A tryptophan on one of the target's helices lies amid the binding site, with an arginine one turn away. The target is a restriction system protein with an Mrr-like N-terminal domain, from a Crocinitomicaceae bacterium, and the binder is a nanobody of 116 residues. Every structure here is modelled and every effect comes from scoring the modelled interface, so nothing is measured.

Target sequence: MDSREQLQKSLVCMSLKTFIMSVPKQEDAFYPLLDVLAHGKPMWYENMRKRAKEKHFMHLDSIDLIATHSNGQPLLLNRMGWAKINLCIAGFIRTPARDVVQITEAGLAIWKRGTCGWKDLHATAEWQQKMGSEMPK

Starting nanobody: EVQLVESGGGLVQAGGSLRLSCAASGSTVSSSQLGWYRQAPGKQRVVVASILDEGDIDYSNSVKGRFTISRDNAKNTVYLQMNSLKPEDTAVYYCWLLTPSGRGYWGQGTQVTVSS

Predicted starting complex, target first:
Amino acid sequence: MDSREQLQKSLVCMSLKTFIMSVPKQEDAFYPLLDVLAHGKPMWYENMRKRAKEKHFMHLDSIDLIATHSNGQPLLLNRMGWAKINLCIAGFIRTPARDVVQITEAGLAIWKRGTCGWKDLHATAEWQQKMGSEMPK
Amino acid sequence: EVQLVESGGGLVQAGGSLRLSCAASGSTVSSSQLGWYRQAPGKQRVVVASILDEGDIDYSNSVKGRFTISRDNAKNTVYLQMNSLKPEDTAVYYCWLLTPSGRGYWGQGTQVTVSS
């Protein structure tokens, strides 16, 4: 077995793993979504995701074309959808109408900090109320 | 109505293993965010492991490498494989599910006790 051929196959495998691991996680989408909503006006949900991708994830277009969720949708867009749901639960985004999203005052305050992660969502009273008040009896 | 029923808890010696199961009804695990939380006596409920999306699985640092969360979509069930158990893993373990509509649900919990 050729040692160089085996090393070359290992390097290709490592490159593919690094490439797949660069697909943004749900948490990586929190701040980008808030950022494109930071103007404060209502936006269409699809436009929010499109602008977030264009502003924050443009270098990932090839990954979006390859990485597909089992439901048939692009993985990044699916993760942005979940990010929006959790930002709503935390009270950082609201939905004034079907398919319309808007940043809240609390969302603007977090946006001004320049980052947003799970720690920030879990710290809200809105999140803690849902986690503590919805256990089946 | 969404219901979550945990099972598989019990008494185990340190270094042992347990597998928790969470059978869901009224919602599908394949379309949901899923998690396991635990609560030790007198402490806050804390996250242990989550399936947030395909390829987006998180573990707390205290269980990383020892616990594995998984799901079986055909059985509509979530699992937590717990290996190399330690006395500090002793807690009530709760299954959690978040639907795409933004509603969260909890199971009633299953006790795990790890003896030294």
């Amino acid at each position: 077995m050729d040692s160089r051929e085996q090393l070359q196959k290992s390097l290709v495998c490592m490159s593919l793993k690094t490439f797949i691991m660069s697909v943004p996680k749900q948490e990586d989408a929190f701040y980008p979504l808030l950022d494109v909503l930071a103007h404060g006006k209502p936006m269409w949900y699809e436009n929010m995701r499109k602008r977030a991708k264009e502003k924050h994830f443009m270098h990932l277009d090839s990954i979006d074309l390859i990485a597909t969720h089992s439901n048939g949708q692009p993985l990044l867009l699916n993760r942005m959808g979940w990010a929006k749901i959790n930002l709503c639960i935390a009270g950082f985004i609201r939905t004034p109408a079907r398919d319309v999203v808007q940043i809240t005052e609390a969302g603007l305050a977090i946006w001004k900090r320049g980052t947003c992660g799970w720690k920030d969502l879990h710290a809200t009273a809105e999140w803690q109320q849902k986690m503590g008040s919805e256990m089946p009896k | 109505e969404v219901q979550l029923v945990e099972s598989g808890g019990g008494l185990v010696q340190a270094g042992g293993s347990l597998r928790l199961s969470c059978a869901a009804s009224g919602s599908t695990v394949s379309s949901s965010q899923l998690g396991w939380y635990r609560q030790a006596p007198g402490k806050q409920r804390v996250v242990v492991a989550s399936i947030l999306d395909e390829g987006d699985i998180d573990y707390s640092n205290s269980v990383k490498g020892r616990f594995t969360i998984s799901r079986d979509n055909a059985k509509n069930t979530v699992y937590l494989q717990m290996n190399s158990l330690k006395p500090e893993d002793t807690a009530v373990y709760y299954c959690w599910l978040l639907t795409p509509s933004g509603r969260g649900y909890w199971g009633q919990g299953t006790q795990v006790t790890v003896s030294s």

Numbering is sequential along each chain and follows no antibody scheme. All replacements are made in the nanobody, and each trial is compared with the parent sequence, the best design up to that point.

## Trial 1: S32I and E54H

Ser32 in CDR1 only grazes target Trp82. Glu54 in CDR2 rests against target His69 and Ser70, and hydrogen-bonds to Ser70 and, through its backbone, to target Arg79. With S32I and E54H, predicted affinity falls sharply.

Ile32 still only grazes the target, while His54 meets target His69 and Leu75 without the hydrogen bonds. Losing an acid near an arginine is a plausible cause, but the two replacements cannot be separated.

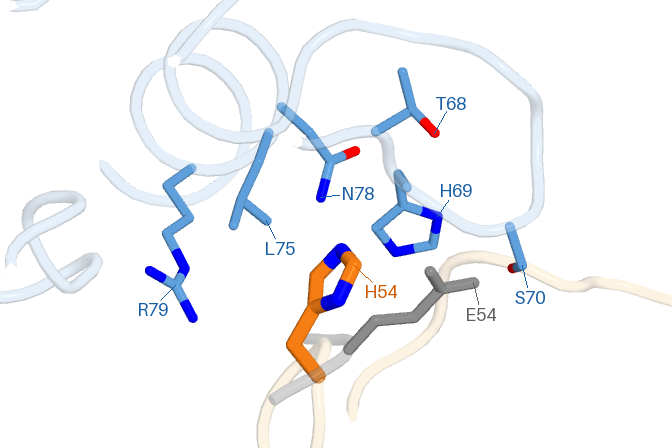
E54H is shown with the old side chain in gray, the new one in orange and target residues, including His69, Ser70 and Arg79, in blue. These views use one predicted model apiece and draw its polar contacts as dashes; the description keeps to bonds found in a majority of the models.

## Trial 2: E54L

E54L alone exchanges the same glutamate, with its bonds to target Ser70 and Arg79, for a hydrophobic residue. The variant is predicted to bind more weakly.

Leu54 keeps only the contact with target His69. Nonpolar bulk appears to be a poor substitute for a carboxylate in this polar patch.

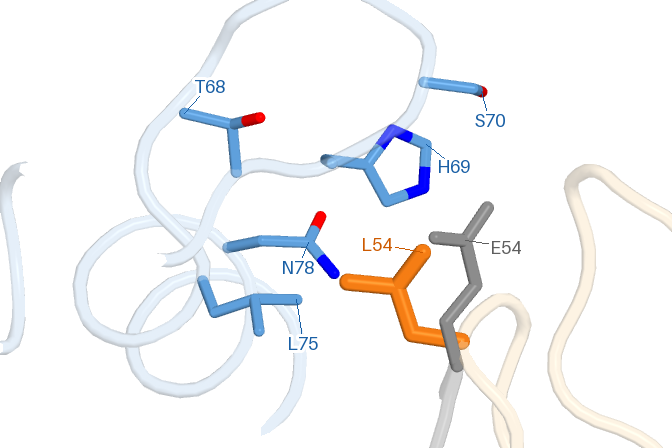
E54L is shown with target His69, Ser70, Leu75 and Asn78.

## Trial 3: T28I and E54D

T28I alters a CDR1 residue with no steady target contact, and E54D shortens the acid beside target His69 and Ser70. Predicted affinity rises, and both replacements enter the parent sequence.

Asp54 forms a salt bridge with target Arg79, hydrogen-bonds to Asn78 and lies against His69 and Leu75. Ile28 makes no steady contact, so the aspartate is the likelier contributor, although its effect is not isolated.

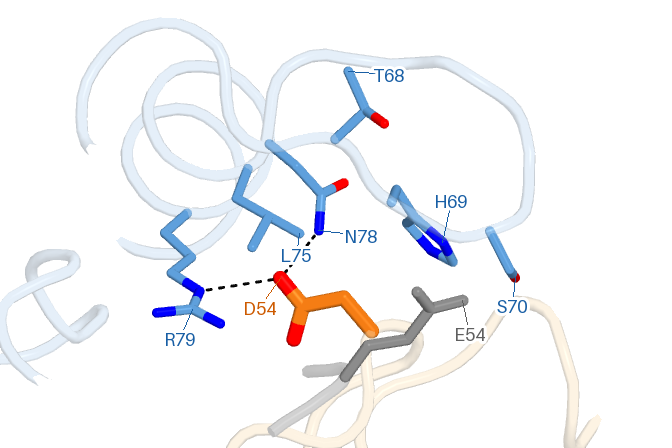
E54D is shown among target His69, Leu75, Asn78 and Arg79.

## Trial 4: D58N and P100A

Asp58 in CDR2 hydrogen-bonds to target Trp118 and sits near the like charge of target Glu27, while Pro100 in CDR3 leans on target Trp82. The combination of D58N and P100A is predicted to be tolerated, without a gain, and is not kept.

Asn58 rests on target Trp118, and Ala100 still reaches Trp82. Any relief from charge repulsion may be offset by the lost hydrogen bond.

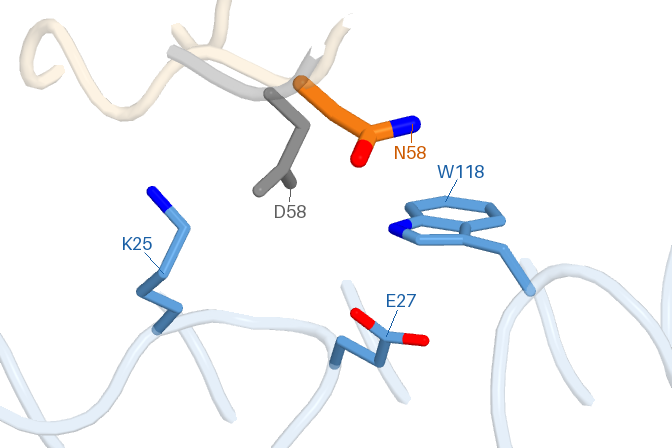
D58N is shown with target Lys25, Glu27 and Trp118.

## Trial 5: D54G and D58E

D54G removes the side chain that engages target Asn78 and Arg79, and D58E lengthens the acid near target Glu27 and Trp118. Together they are predicted to destabilize the complex severely.

The nanobody cannot be placed reliably, so there are no new contacts to interpret. Loss of the salt bridge is one possible cause, though either replacement could contribute.

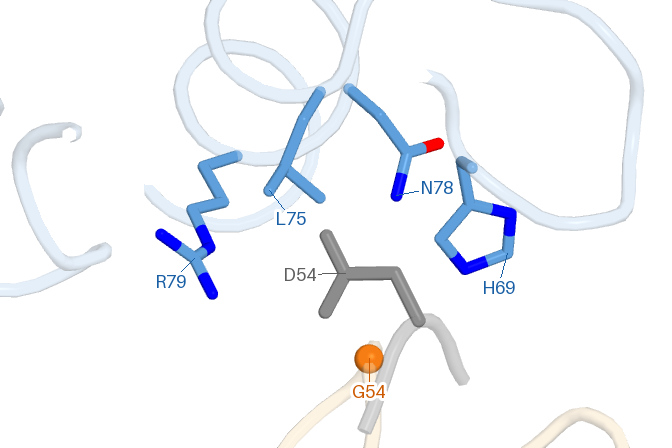
The site of D54G is shown with target His69, Leu75, Asn78 and Arg79.

## Trial 6: D54N and G102M

D54N neutralizes the aspartate paired with target Arg79. G102M adds a long side chain in CDR3, where glycine brushes target Ile85. This variant is far inferior by the score.

Its modelled position is too uncertain to show whether the missing charge, the added bulk or both are responsible.

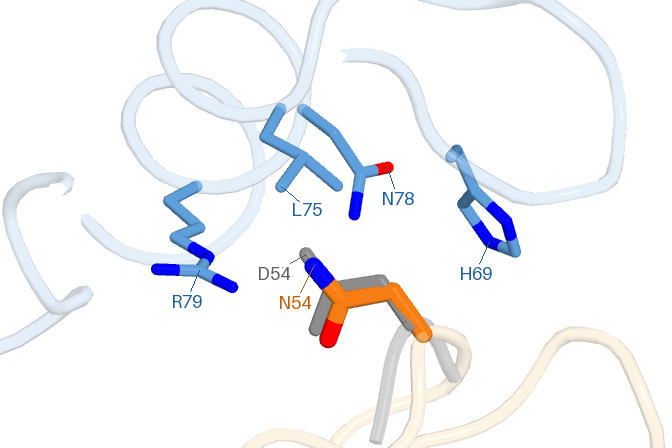
D54N is overlaid on the parent's pose beside target His69, Leu75, Asn78 and Arg79.

## Trial 7: Y105H

Y105H replaces a CDR3 tyrosine that only skims target Glu134. Predicted affinity is essentially unchanged, and the parent sequence stays.

His105 has no steady target contact, which suggests that this side chain contributes little to the interface.

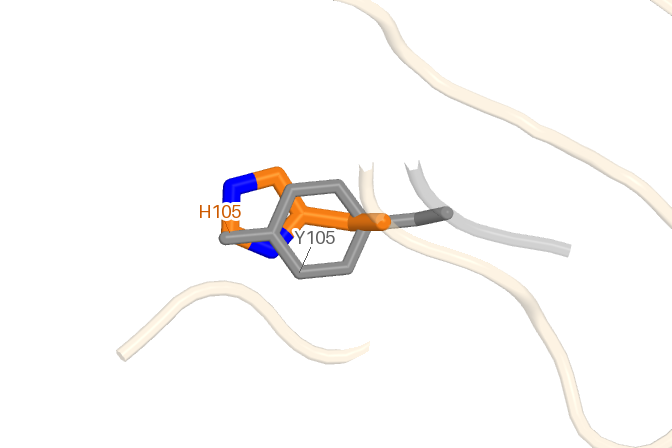
Y105H is shown with no target residue near enough to draw.

## Trial 8: I57F and G102V

Ile57 in CDR2 hydrogen-bonds through its backbone to target Lys25, and Gly102 lightly touches target Ile85. I57F with G102V is predicted to be tolerated, but brings no advantage and is set aside.

Phe57 keeps the backbone bond, which needs no particular side chain. Val102 settles against target Ile85 and Ile89, but nanobody Leu98 loses target Ile85 and nanobody Trp96 loses target Met131. The new hydrophobic packing may simply replace the old.

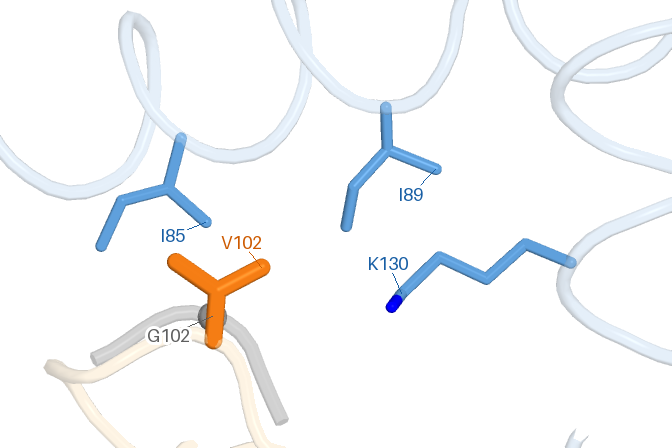
G102V is shown with target Ile85, Ile89 and Lys130.

## Trial 9: D54N

D54N now comes alone, turning the acid that engages target Asn78 and Arg79 into an amide of similar size. It is predicted to be highly damaging.

Asn54 touches only target His69, and nanobody Asp56 also loses its salt bridge to target Lys25. Because the shape hardly changes, negative charge is probably what position 54 supplies. This replacement could by itself account for the result of trial 6.

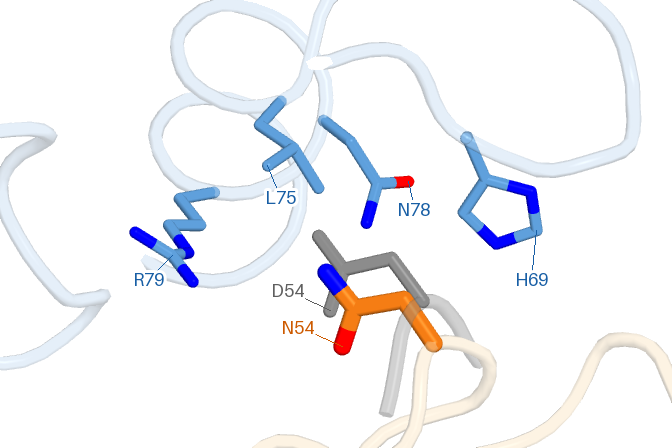
D54N is shown with target His69, Leu75, Asn78 and Arg79.

## Trial 10: D58I and G104Y

D58I removes the acid bonded to target Trp118, and G104Y enlarges a CDR3 residue in marginal contact with target Glu134. The variant is about level with the parent sequence by the score and is not carried forward.

Ile58 and nanobody Leu52 both meet target Trp118, while Tyr104 merely grazes target Lys130. Losses elsewhere, including the bond from nanobody Asp54 to target Asn78, may cancel the added packing.

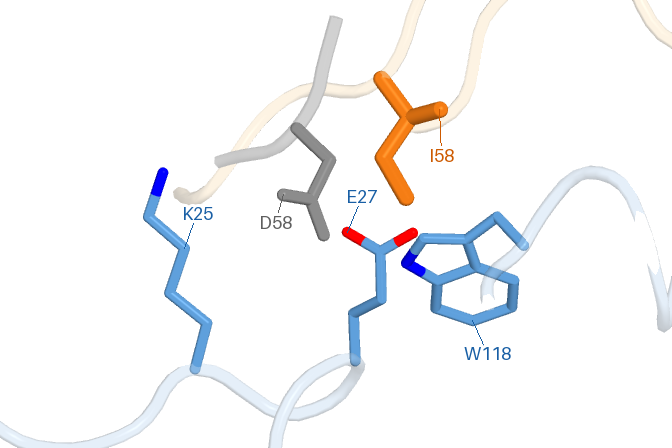
D58I is shown beside target Lys25, Glu27 and Trp118.

## Trial 11: D56F and P100A

Asp56 in CDR2 forms salt bridges with target Lys25 and Arg79, and Pro100 lies on target Trp82. With D56F and P100A, the nanobody is predicted to bind much more weakly.

Phe56 touches the same basic residues but cannot pair with their charges, and Ala100 only brushes target Trp82 and Ile85. Since P100A appears tolerated in trial 4, the lost acid is the more likely cause.

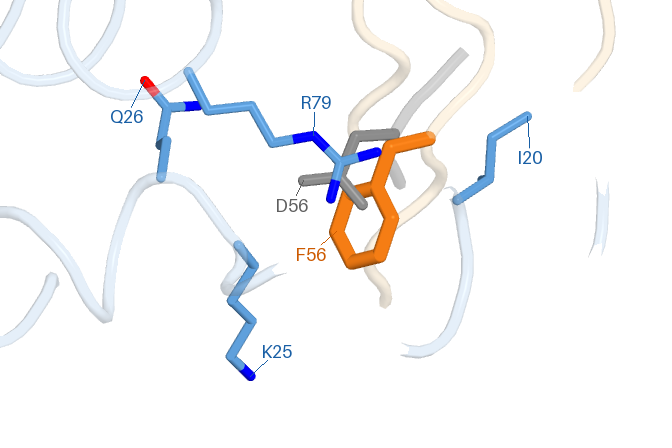
D56F is shown with target Ile20, Lys25, Gln26 and Arg79.

## Trial 12: Q33T and D53Q

Gln33 in CDR1 rests on target Trp82 and hydrogen-bonds to Asn86. Asp53 in CDR2 hydrogen-bonds to target His69, Asn78 and Trp82. Q33T and D53Q together make predicted affinity fall steeply.

Both new residues touch target Trp82, but of those hydrogen bonds only the one to Asn78 survives. The thinner polar network probably explains the drop, though each replacement's share is unknown.

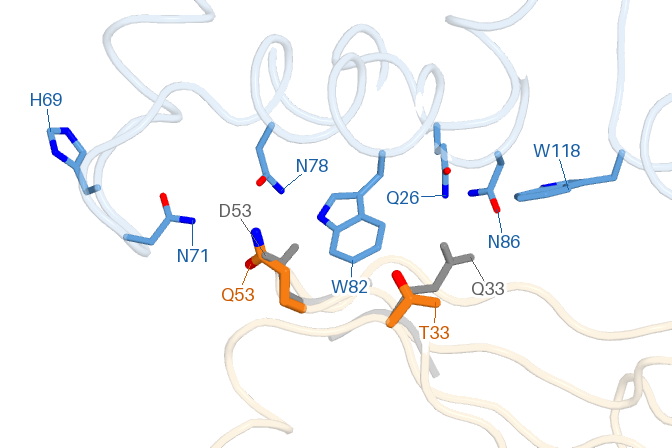
D53Q and Q33T are shown with target residues including His69, Asn78, Trp82 and Asn86.

## Trial 13: D58Q

D58Q puts a longer, neutral side chain in place of the aspartate near target Glu27 and Trp118. It is predicted to destabilize the complex.

Gln58 contacts target Trp118 without the hydrogen bond, and other CDR2 residues lose contacts with target Asn78, Arg79 and Trp82. Variants with asparagine or isoleucine here are tolerated, so extra length disturbing the loop is a likelier reason than lost charge.

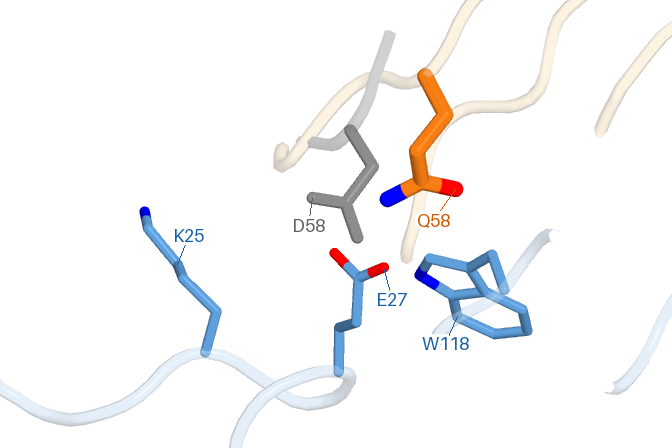
D58Q is shown with target Lys25, Glu27 and Trp118.

## Trial 14: Q33E

Q33E converts the amide that contacts target Trp82 and Asn86 into an acid of similar shape. The replacement is predicted to be advantageous and joins the parent sequence.

Glu33 has the same partners, so the contacts alone do not explain the gain. A carboxylate may accept a stronger hydrogen bond from target Asn86.

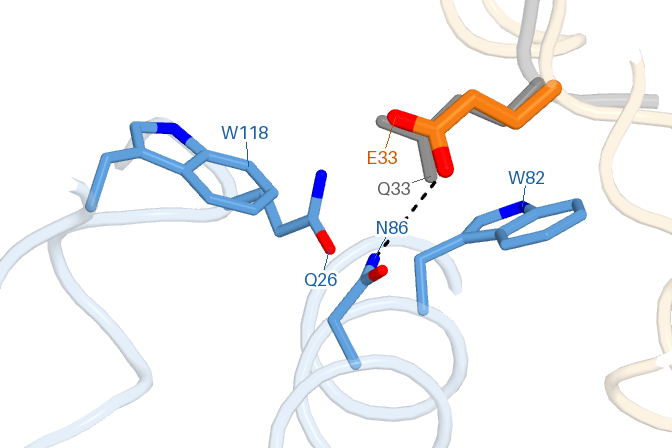
Q33E is shown among target Gln26, Trp82, Asn86 and Trp118.

## Trial 15: D54E and G102A

D54E restores the original glutamate where aspartate engages target Leu75, Asn78 and Arg79. G102A adds a methyl group to a residue whose backbone now bonds to target Lys130. The variant is predicted to bind more tightly, and both replacements are kept.

Ala102 retains the backbone bond. Glu54 lies against target Ile20, while nanobody Asp53 picks up a salt bridge to target Arg79 and gives up its bonds to Asn78 and Trp82. Nanobody Glu33 gains a hydrogen bond to target Gln26. The neighboring acids seem able to trade roles, but neither replacement can be credited alone.

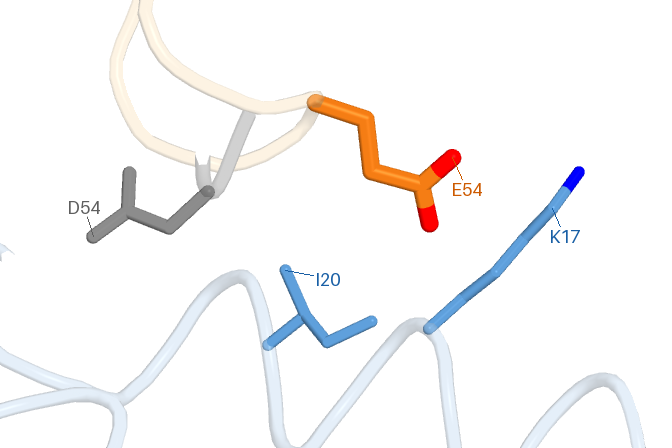
D54E is shown near target Lys17 and Ile20, with the earlier nanobody overlaid on the new pose.

## The resulting design

The best design overall comes from trial 15. It differs from the start by T28I, Q33E and G102A, and its predicted affinity is far higher, with a confidently modelled interface.

Final nanobody: EVQLVESGGGLVQAGGSLRLSCAASGSIVSSSELGWYRQAPGKQRVVVASILDEGDIDYSNSVKGRFTISRDNAKNTVYLQMNSLKPEDTAVYYCWLLTPSARGYWGQGTQVTVSS

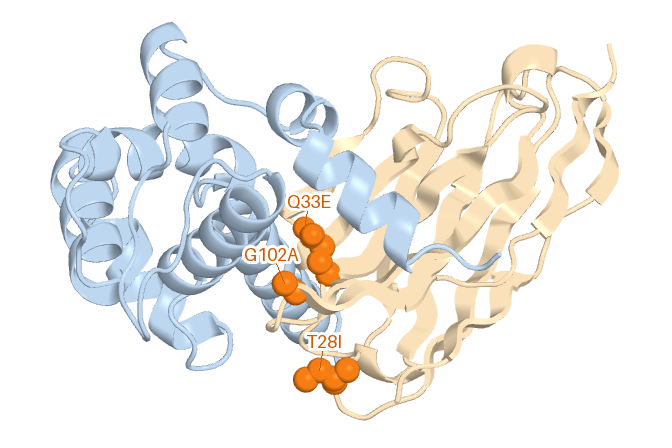
The whole complex is shown with the target in pale blue, the nanobody in pale orange and the side chains that differ from the start as orange spheres.

## What this target wants

The predictions favor an acidic CDR2, with Asp53, Asp56 and either aspartate or glutamate at position 54 facing the region around target Lys25 and Arg79. They also favor glutamate at nanobody position 33, within hydrogen-bonding reach of target Gln26 and Asn86.

Nonpolar contacts complete the modelled interface. Nanobody Leu52, Leu98 and Pro100 surround target Trp82, and framework residues Tyr37 and Trp106 cover target Met131, although of these only Pro100 is varied. Nanobody position 102 suits alanine and appears to accept valine, while the replacements at 57, 104 and 105 show no clear effect.

The predictions argue against glutamine at nanobody position 58 and against thinning the hydrogen bonds made by positions 33 and 53. Above all, they disfavor removing the acids near target Arg79: every variant lacking one at position 53, 54 or 56 is predicted to bind more weakly.